Minibinder design against 50S ribosomal protein L30e

A phenylalanine sits next to a proline in a loop of archaeal 50S ribosomal protein L30e, the target here. That loop and the neighbouring helices, which carry both nonpolar and charged side chains, form the site addressed by a helical minibinder of 92 residues.

Target sequence: MVDISRALRTAAKTGSVQFGYKETSDAVSDEEAEAVILARNMPDKHREGVLEAADEHRVPIVEFPGTNVELGPALGEPFSVSAAAILDPGESDILEAAKRSA

Starting binder: SLEEWKALKDAILAGDPDVPFIFSELMSLGNKYAKMFYLLLSSKLREYYKSLGVPDIQELTEEQRKEGRKVFRELAKKMVDEFEREVVLPNQ

Folding the sequences together gives this model.
């Protein structure tokens, strides 16, 4: 099925991604996010805030199997990224991956 | 493998905008040199922002992120030959 890392790369190259936990939460609350990607080691208190916003606005969550150090480069960012919002999936199948990880 | 490392090095020296994706791929394949070099560059980038008064890399503005991408590319280009000489080649 879909490799999460490849889907993220395609979304970053052909779509639009917002980085950062505050920016992700804002994108969810502003109804701009179509999915949220979370690193495995996201701090619990920040994670809870994003999860609450995503639940309220019915935005699916994708659990990235790596840490923030790995998620950043998977999205084409040299920075560590704890959370990211998919604003436009582009040509990626990241939204299908999100629905299957329910 | 040494072939994977050299492909990364060539991409870095060419200024390939896909270098972060190449790092991601090599780290997922277990390339220890790519991971070690990435962590070194990440540390240097955090020091850069700390010196500018931005202690939390998670709170960068978009303008700061654009500048950080340039700094990362410059650091990678500047450091890759020494890292290869001092770390990669001696451990062949």
């Amino acid at each position: 099925m879909v490799d999460i890392s490849r889907a993220l790369r395609t979304a970053a190259k052909t779509g639009s991604v917002q980085f950062g936990y505050k920016e992700t939460s804002d994108a969810v609350s502003d109804e701009e996010a179509e999915a949220v990607i979370l690193a495995r080691n996201m701090p619990d208190k920040h994670r809870e805030g994003v999860l609450e916003a995503a639940d309220e606005h019915r935005v699916p969550i994708v659990e990235f199997p790596g840490t923030n150090v790995e998620l950043g480069p998977a999205l084409g960012e040299p920075f560590s990224v704890s959370a990211a919002a998919i604003l436009d999936p582009g040509e990626s199948d990241i939204l299908e991956a999100a629905k299957r990880s329910a | 493998s040494l072939e994977e490392w050299k492909a990364l090095k060539d991409a870095i020296l060419a200024g390939d905008p896909d270098v972060p994706f190449i790092f991601s791929e090599l780290m997922s394949l277990g390339n220890k040199y790519a991971k070690m070099f990435y962590l070194l560059l990440s540390s240097k980038l955090r020091e850069y922002y700390k010196s500018l008064g931005v202690p939390d890399i998670q709170e960068l503005t978009e303008e700061q992120r654009k500048e950080g991408r340039k700094v990362f590319r410059e650091l990678a280009k500047k450091m890759v030959d020494e890292f290869e000489r001092e770390v990669v080649l001696p451990n062949q």

Structures and outcomes alike are computed rather than measured, with each change in binding reflecting how a structure prediction model rates the variant's interface.

At the start, the binder's second helix lies against the target's Arg9 to Lys13 and Pro73 to Gly76 stretches. Its third and fourth helices, and the loop between them, surround the target's Pro78 and Phe79. All mutations are in the binder. Each variant is made from, and compared with, the baseline, meaning the best design up to that point.

1. Pro20 to Tyr scores below the baseline. In the binder's second helix, the proline rests against the target's Gly76, and the tyrosine keeps that contact while also reaching the target's Pro78. The added contact does not account for the drop. Possibly a compact, rigid residue suits this close approach to the target's backbone better than a large ring does. Pro20 stays.

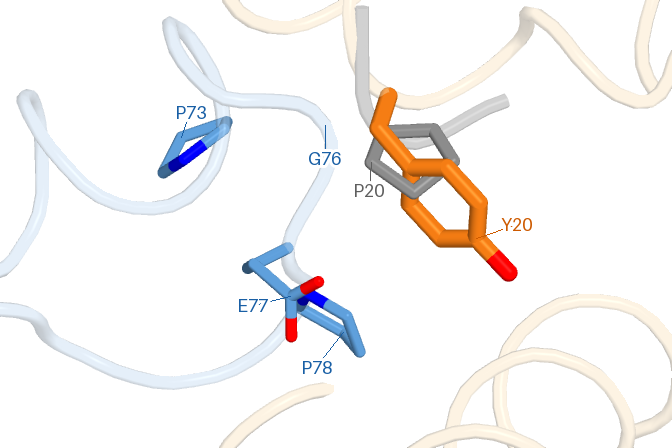
Pro20 to Tyr beside the target's Pro73, Gly76, Glu77 and Pro78, with the old side chain in gray, the new one in orange and target residues in blue. Dashes in these pictures mark polar contacts in a single prediction; the text counts only contacts that most of the models share.

2. Leu60 to Phe scores about level with the baseline. Either side chain at this loop position leans on the target's Phe79. Elsewhere, the binder's Pro20 picks up the target's Glu77, while the binder's Ile57 slips off Phe79. A second aromatic ring seems to offer nothing beyond what leucine supplies, and the mutation is not kept.

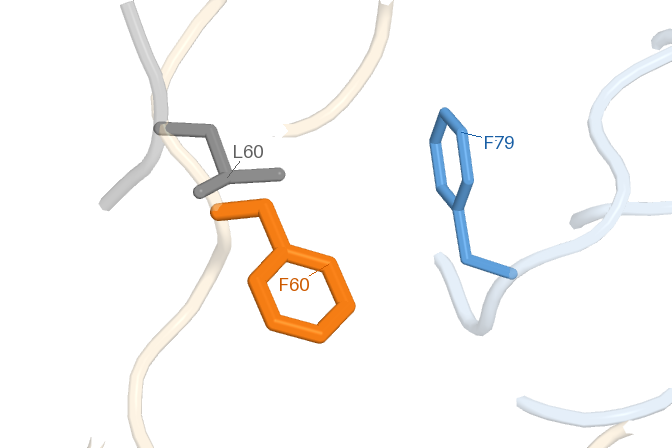
Leu60 to Phe, with the target's Phe79.

3. Phe72 to Arg is predicted to diminish binding sharply. From the fourth helix, the phenylalanine covers the target's Pro78, a favorable pairing of an aromatic face with a proline ring. With arginine the model cannot place the binder reliably, so there are no new contacts to read. A charge in this nonpolar spot may disrupt the interface, the binder's own packing, or both. Phe72 remains.

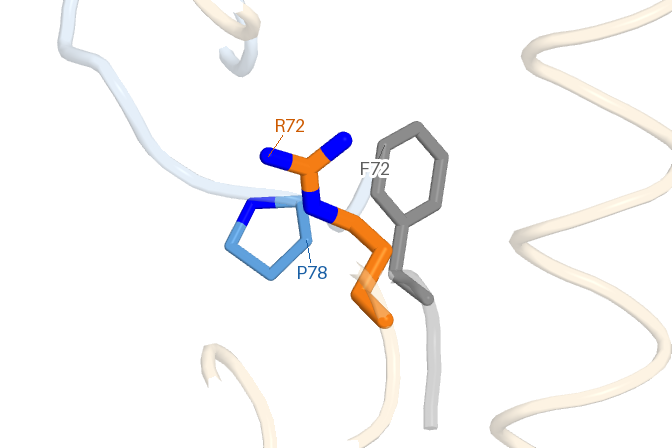
Phe72 to Arg, with the target's Pro78.

4. Ile57 to Asp scores above the baseline. The isoleucine, in the binder's loop, lies against the target's Phe79, whereas the aspartate only grazes the target's Tyr21. The gains appear at other positions: the binder's Arg65 forms a salt bridge with the target's Glu23 and a hydrogen bond to the backbone of the target's Phe19, and the binder's Pro20 meets the target's Glu77. The benefit may therefore come from a shift in how the binder sits. Asp57 is carried forward.

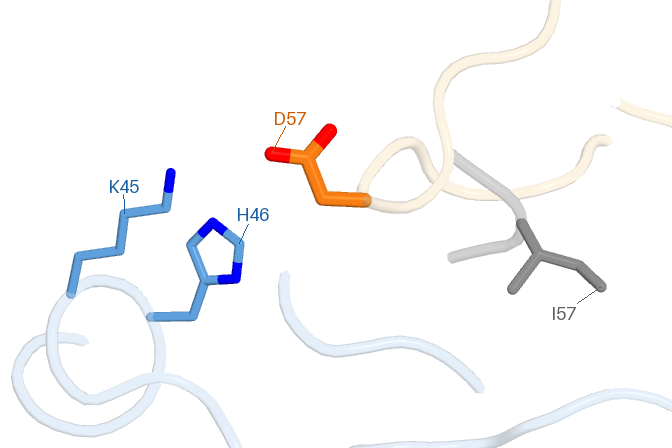
Ile57 to Asp, with the old binder laid onto the new pose and the target's Lys45 and His46 drawn.

5. Gly68 to Leu leaves predicted binding essentially unchanged. The glycine, in the fourth helix, only brushes the target's Pro78, and leucine makes similarly slight contact with Pro78 and Phe79. The binder's Leu45 gains the target's Pro78 as its Leu39 loses the target's Val69. There appears to be room for a side chain here but little reward for one, and the baseline keeps Gly68.

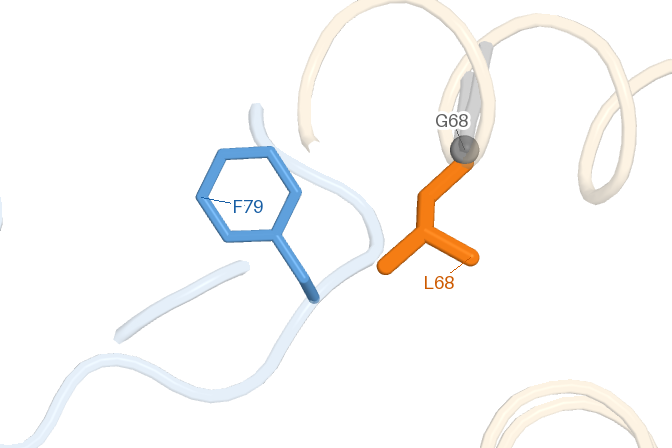
Gly68 to Leu near the target's Phe79.

6. Phe21 to Met is predicted to diminish binding. The ring projects from the second helix into a patch formed by the target's Arg9, Ala12, Lys13, Ala74, Leu75 and Gly76. Methionine still reaches Arg9, Lys13 and Gly76 but loses both alanines and the leucine. Being hydrophobic is apparently not enough, as the slimmer, more flexible chain leaves the nonpolar part of the patch uncovered. Phe21 is retained.

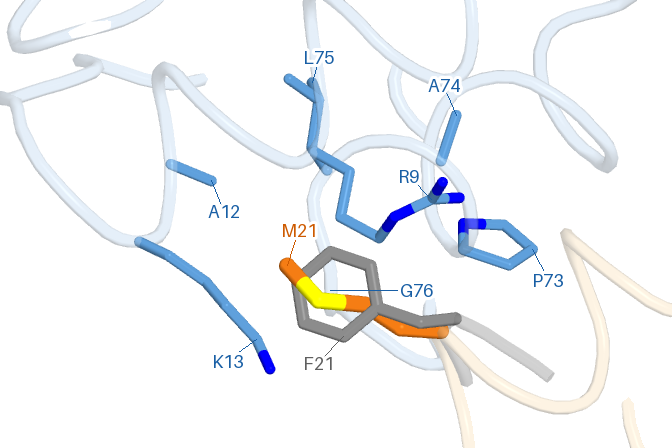
Phe21 to Met among the target's Arg9, Ala12, Lys13, Ala74, Leu75 and Gly76.

7. Arg65 to Tyr scores far below the baseline. This fourth-helix arginine lies along the target's Phe19 and Phe79, donates a hydrogen bond to the Phe19 backbone and pairs with the target's Glu23. Tyrosine preserves only the Phe79 contact. The loss suggests that the position needs what arginine combines, a long stem for the aromatic rings and a charged tip for the polar groups beyond them. The arginine stays.

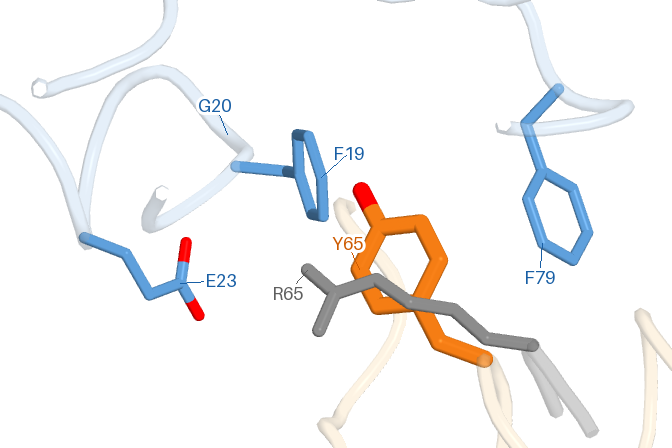
Arg65 to Tyr, with the target's Phe19, Gly20, Glu23 and Phe79.

8. Met27 to Val makes no clear difference to predicted binding. Methionine extends from the second helix to the target's Pro73, while the shorter valine gives this up and just skims the target's Glu70. The methionine's contact thus seems dispensable. The baseline is unchanged.

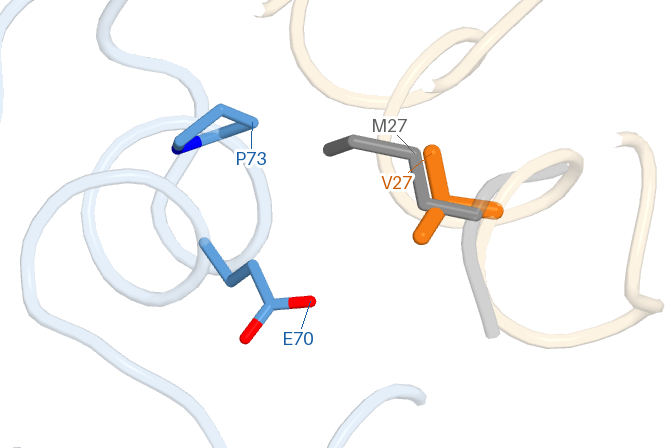
Met27 to Val, with the target's Glu70 and Pro73.

9. Asp18 to Asn, Ser42 to Thr, Asp57 to Leu and Arg65 to Phe together score far below the baseline. Beforehand, the binder's Asp18 pairs with the target's Lys13, its Ser42 and Asp57 lightly touch the target's Ser80 and Tyr21 respectively, and its Arg65 engages the target's Phe19, Glu23 and Phe79. The variant yields no dependable model of the complex. Losing Arg65 is a plausible contributor given variant 7, but the effects cannot be separated. All four mutations are dropped.

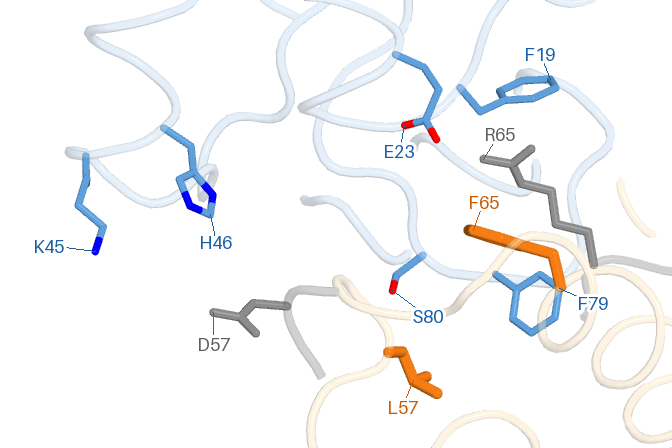
Arg65 to Phe and Asp57 to Leu, with the target's Phe19, Glu23, Lys45, His46, Phe79 and Ser80.

10. Tyr38 to Phe is predicted to boost binding. In the third helix, the tyrosine contacts the target's Val69, Pro73 and Pro78 and hydrogen bonds to the Pro78 backbone. Phenylalanine keeps only Val69 and Pro73. The binder's Met27, Lys35 and Leu39 also lose their respective contacts with the target's Pro73, Glu70 and Val69, so the contacts do not explain the gain. One possibility is that the hydroxyl costs more to bury than its hydrogen bond repays. Phe38 joins the baseline.

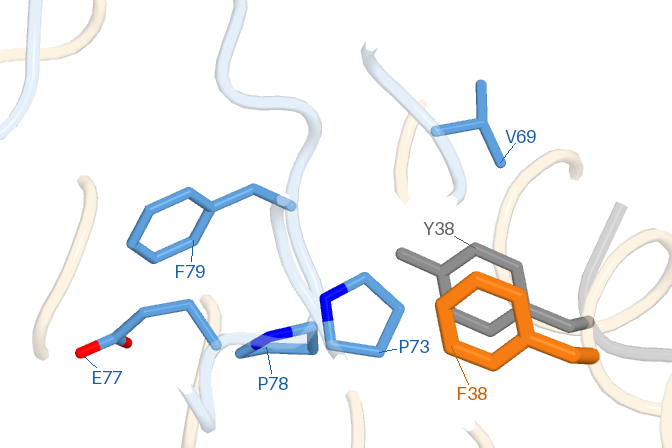
Tyr38 to Phe, with the target's Val69, Pro73, Glu77, Pro78 and Phe79.

11. With Glu25 to Pro, the design scores below the baseline. Neither residue holds a consistent contact with the target, and the binder's Pro20 and Met27 actually gain contacts with the target's Pro78 and Pro73 respectively. The cause may lie within the binder: proline lacks a backbone amide hydrogen and tends to bend a helix, and this helix carries Phe21. Glu25 is kept.

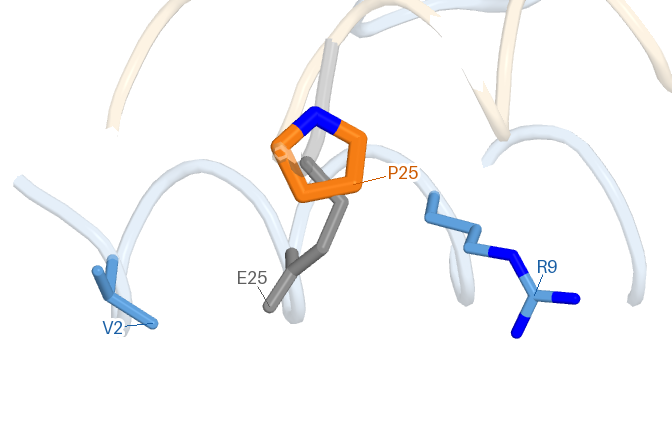
Glu25 to Pro near the target's Val2 and Arg9.

12. Ser28 to Asp scores above the baseline. The serine, further along the second helix, has no stable partner on the target, but aspartate forms a salt bridge with the target's Arg9. The binder's Ser24 now hydrogen bonds to the same arginine, its Lys35 regains the target's Glu70, and its Pro20 reaches the target's Pro78. Although the binder's Asp18 loses its bridge to the target's Lys13, securing Arg9 appears to be the better trade. Asp28 is carried forward.

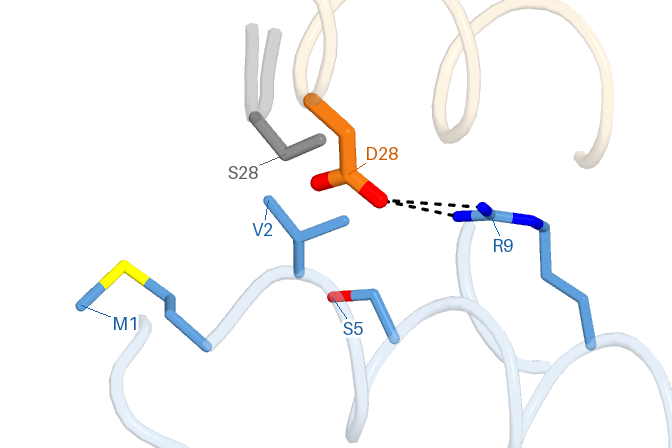
Ser28 to Asp, with the target's Met1, Val2, Ser5 and Arg9.

13. Leu60 to Gln scores much the same as the baseline. The leucine's contact with the target's Phe79 gives way to glancing contacts with the target's Phe79 and Ser80. Taken with variant 2, this suggests a tolerant loop position, where aliphatic, aromatic and polar side chains serve about equally. Leu60 remains.

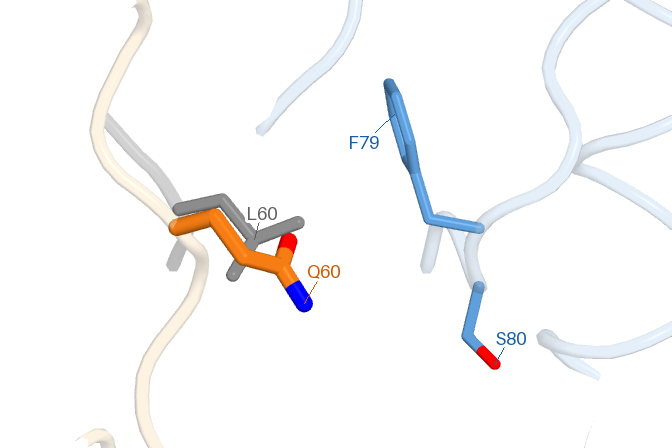
Leu60 to Gln, with the target's Phe79 and Ser80.

14. Combining Phe21 to Asp, Leu39 to Tyr, Ser42 to Asn and Glu59 to Asp is predicted to diminish binding greatly. The binder's Asp21 forms salt bridges with the target's Arg9 and Lys13 but abandons the ring's nonpolar contacts, and the adjacent Pro20 comes away from the target's Pro73, Gly76 and Glu77. The binder's Tyr39, Asn42 and Asp59 add hydrogen bonds to the target's Glu70, Pro78 backbone and Ser82 respectively. These new polar links probably cannot replace the lost packing, though no single mutation can be blamed. None is kept.

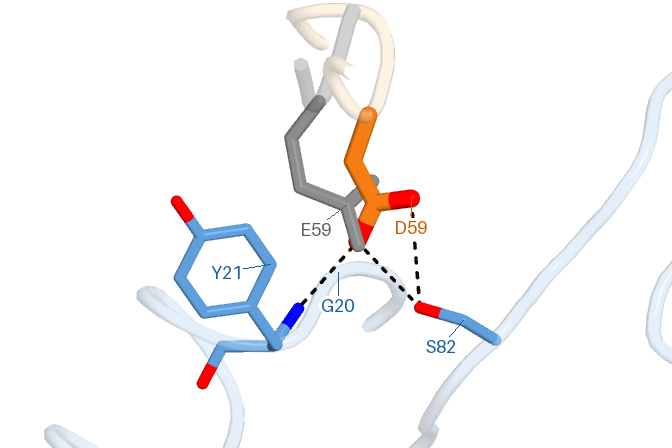
Glu59 to Asp, with the target's Gly20, Tyr21 and Ser82.

15. Phe21 to Ile, Glu25 to Ile, Arg69 to Met and Phe72 to Tyr, made together, score far below the baseline. Like methionine before it, the binder's Ile21 misses the target's Ala12, Ala74 and Leu75. The binder's Met69 still touches the target's Pro78 but lacks the arginine's salt bridge to Glu77 and its contact with Phe79, and the binder's Arg65 loses the target's Glu23 and its packing against Phe19. Binder positions 25 and 72 keep their respective contacts with the target's Arg9 and Pro78. Several losses may add up here, and the set is discarded.

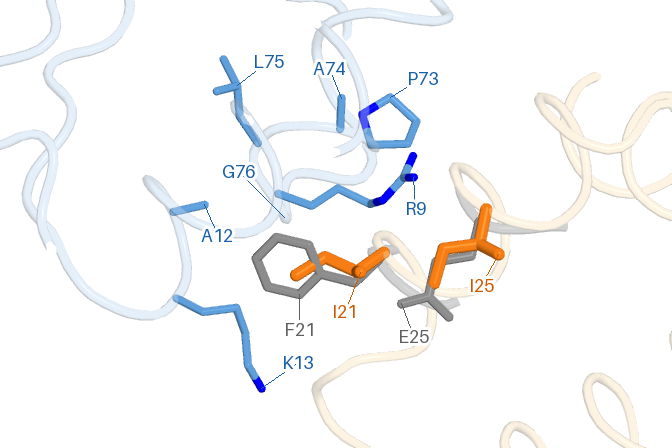
Phe21 to Ile and Glu25 to Ile, with the target's Arg9, Ala12, Lys13, Ala74, Leu75 and Gly76.

16. Leu2 to Asn, Leu29 to Lys, Pro55 to Glu and Met79 to Lys are jointly predicted to boost binding. None of these binder positions contacts the target consistently, before or after. The binder's Asp57 trades a salt bridge with the target's Lys45 for contact with the target's Phe79 and Ser80, including a hydrogen bond to the Ser80 backbone, while the binder's Pro20 and Glu59 lose the target's Pro78 and Gly20 respectively. The effect looks indirect, perhaps through a more polar binder surface or a resettled loop, and cannot be assigned to one mutation. All four enter the baseline.

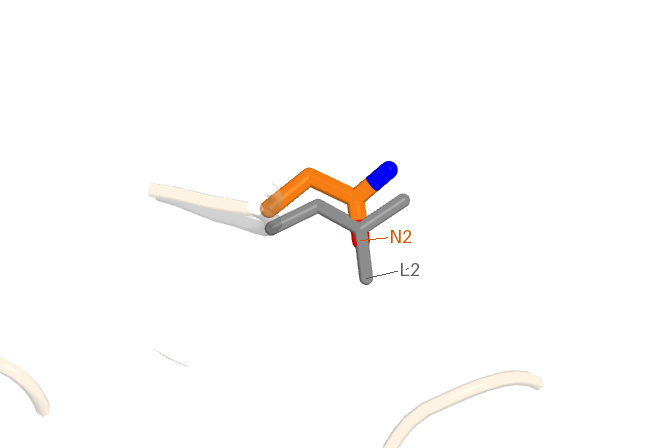
Leu2 to Asn, with no target residue close enough to be drawn.

17. Lys35 to Gln neither boosts nor diminishes predicted binding appreciably. In this baseline the third-helix lysine makes only marginal contact with the target's Glu70, as does the glutamine, so the charge seems to matter little. The binder's Asp57 lets go of the target's Phe79 and Ser80 while small contacts appear nearby, which suggests that no one arrangement of the loop is essential. Lys35 stays.

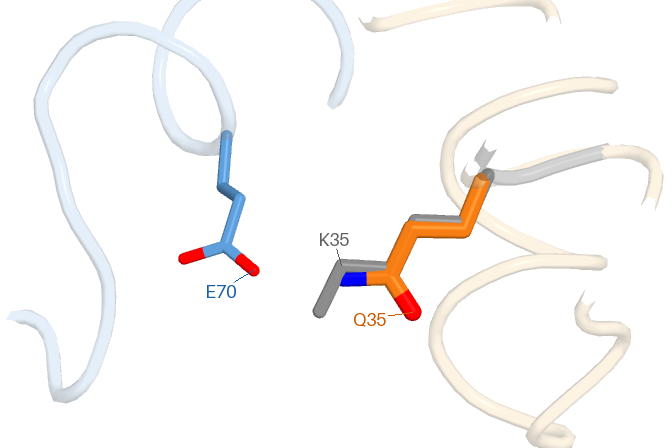
Lys35 to Gln, with the target's Glu70.

18. Phe21 to Trp, Asp28 to Trp, Lys35 to Leu and Gln58 to Trp as a group score below the baseline. The binder's Trp21 keeps most of the phenylalanine's contacts, losing the target's Ala12 but hydrogen bonding to its Ala74 backbone. The binder's Trp28 forfeits the aspartate's links to the target's Arg9 and Ser5, and Leu35 has no lasting contact. The binder's Trp58 settles against the target's Phe79 and Ser80, giving up the glutamine's hydrogen bonds to the backbone of the target's Ser82 and Ala83. The lost polar interactions are a likely cause, though none is tested alone. The set is not kept.

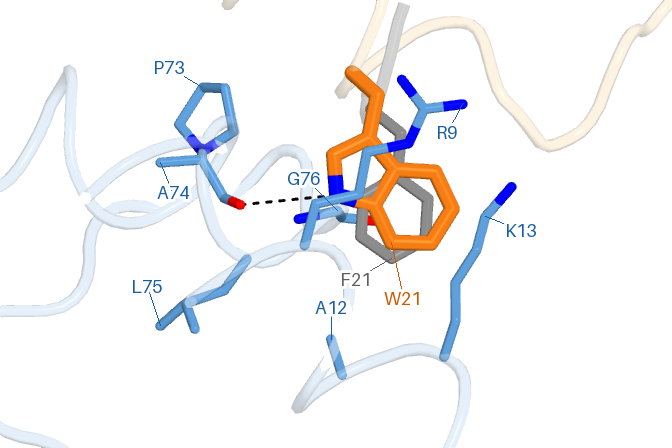
Phe21 to Trp, with the target's Arg9, Ala12, Lys13, Ala74, Leu75 and Gly76.

The best design overall is variant 16, which scores far above the starting binder and has a confidently predicted interface. It carries Ile57 to Asp, Tyr38 to Phe, Ser28 to Asp, Leu2 to Asn, Leu29 to Lys, Pro55 to Glu and Met79 to Lys.

Final binder: SNEEWKALKDAILAGDPDVPFIFSELMDKGNKYAKMFFLLLSSKLREYYKSLGVEDDQELTEEQRKEGRKVFRELAKKKVDEFEREVVLPNQ

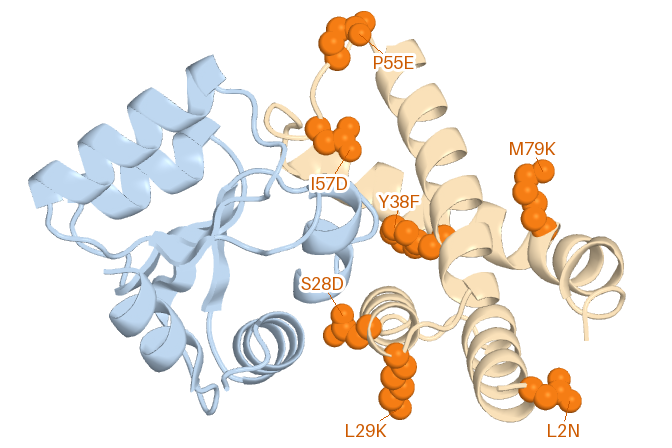
The whole final complex, with the target in pale blue, the binder in pale orange and side chains that differ from the start as orange spheres.

For this target, the predictions favor well-fitted nonpolar rings bordered by complementary charges. The binder's Phe21 fills the patch between the target's Arg9, Lys13 and Leu75, with the compact Pro20 beside it at the target's Gly76. The binder's Phe72 covers the target's Pro78, and phenylalanine is preferred to tyrosine at binder position 38, over the target's Val69 and Pro73.

Around these rings, the models favor arginine at binder position 65 to span the target's Phe79 and Glu23, aspartate at 28 to meet the target's Arg9, and aspartate over isoleucine at 57. The binder's Arg69 pairs with the target's Glu77 and its Gln58 bonds to the target's backbone at Ser82 and Ala83, although neither is mutated on its own. Binder positions 27, 35, 60 and 68 tolerate the substitutions made there singly.

The predictions argue against a slimmer side chain at binder position 21, a bulky ring at 20, a positive charge at 72, an aromatic in place of Arg65, and proline in the middle of the second helix. Extra contacts or hydrogen bonds do not by themselves signal better predicted binding, least of all when nonpolar packing is given up to make them.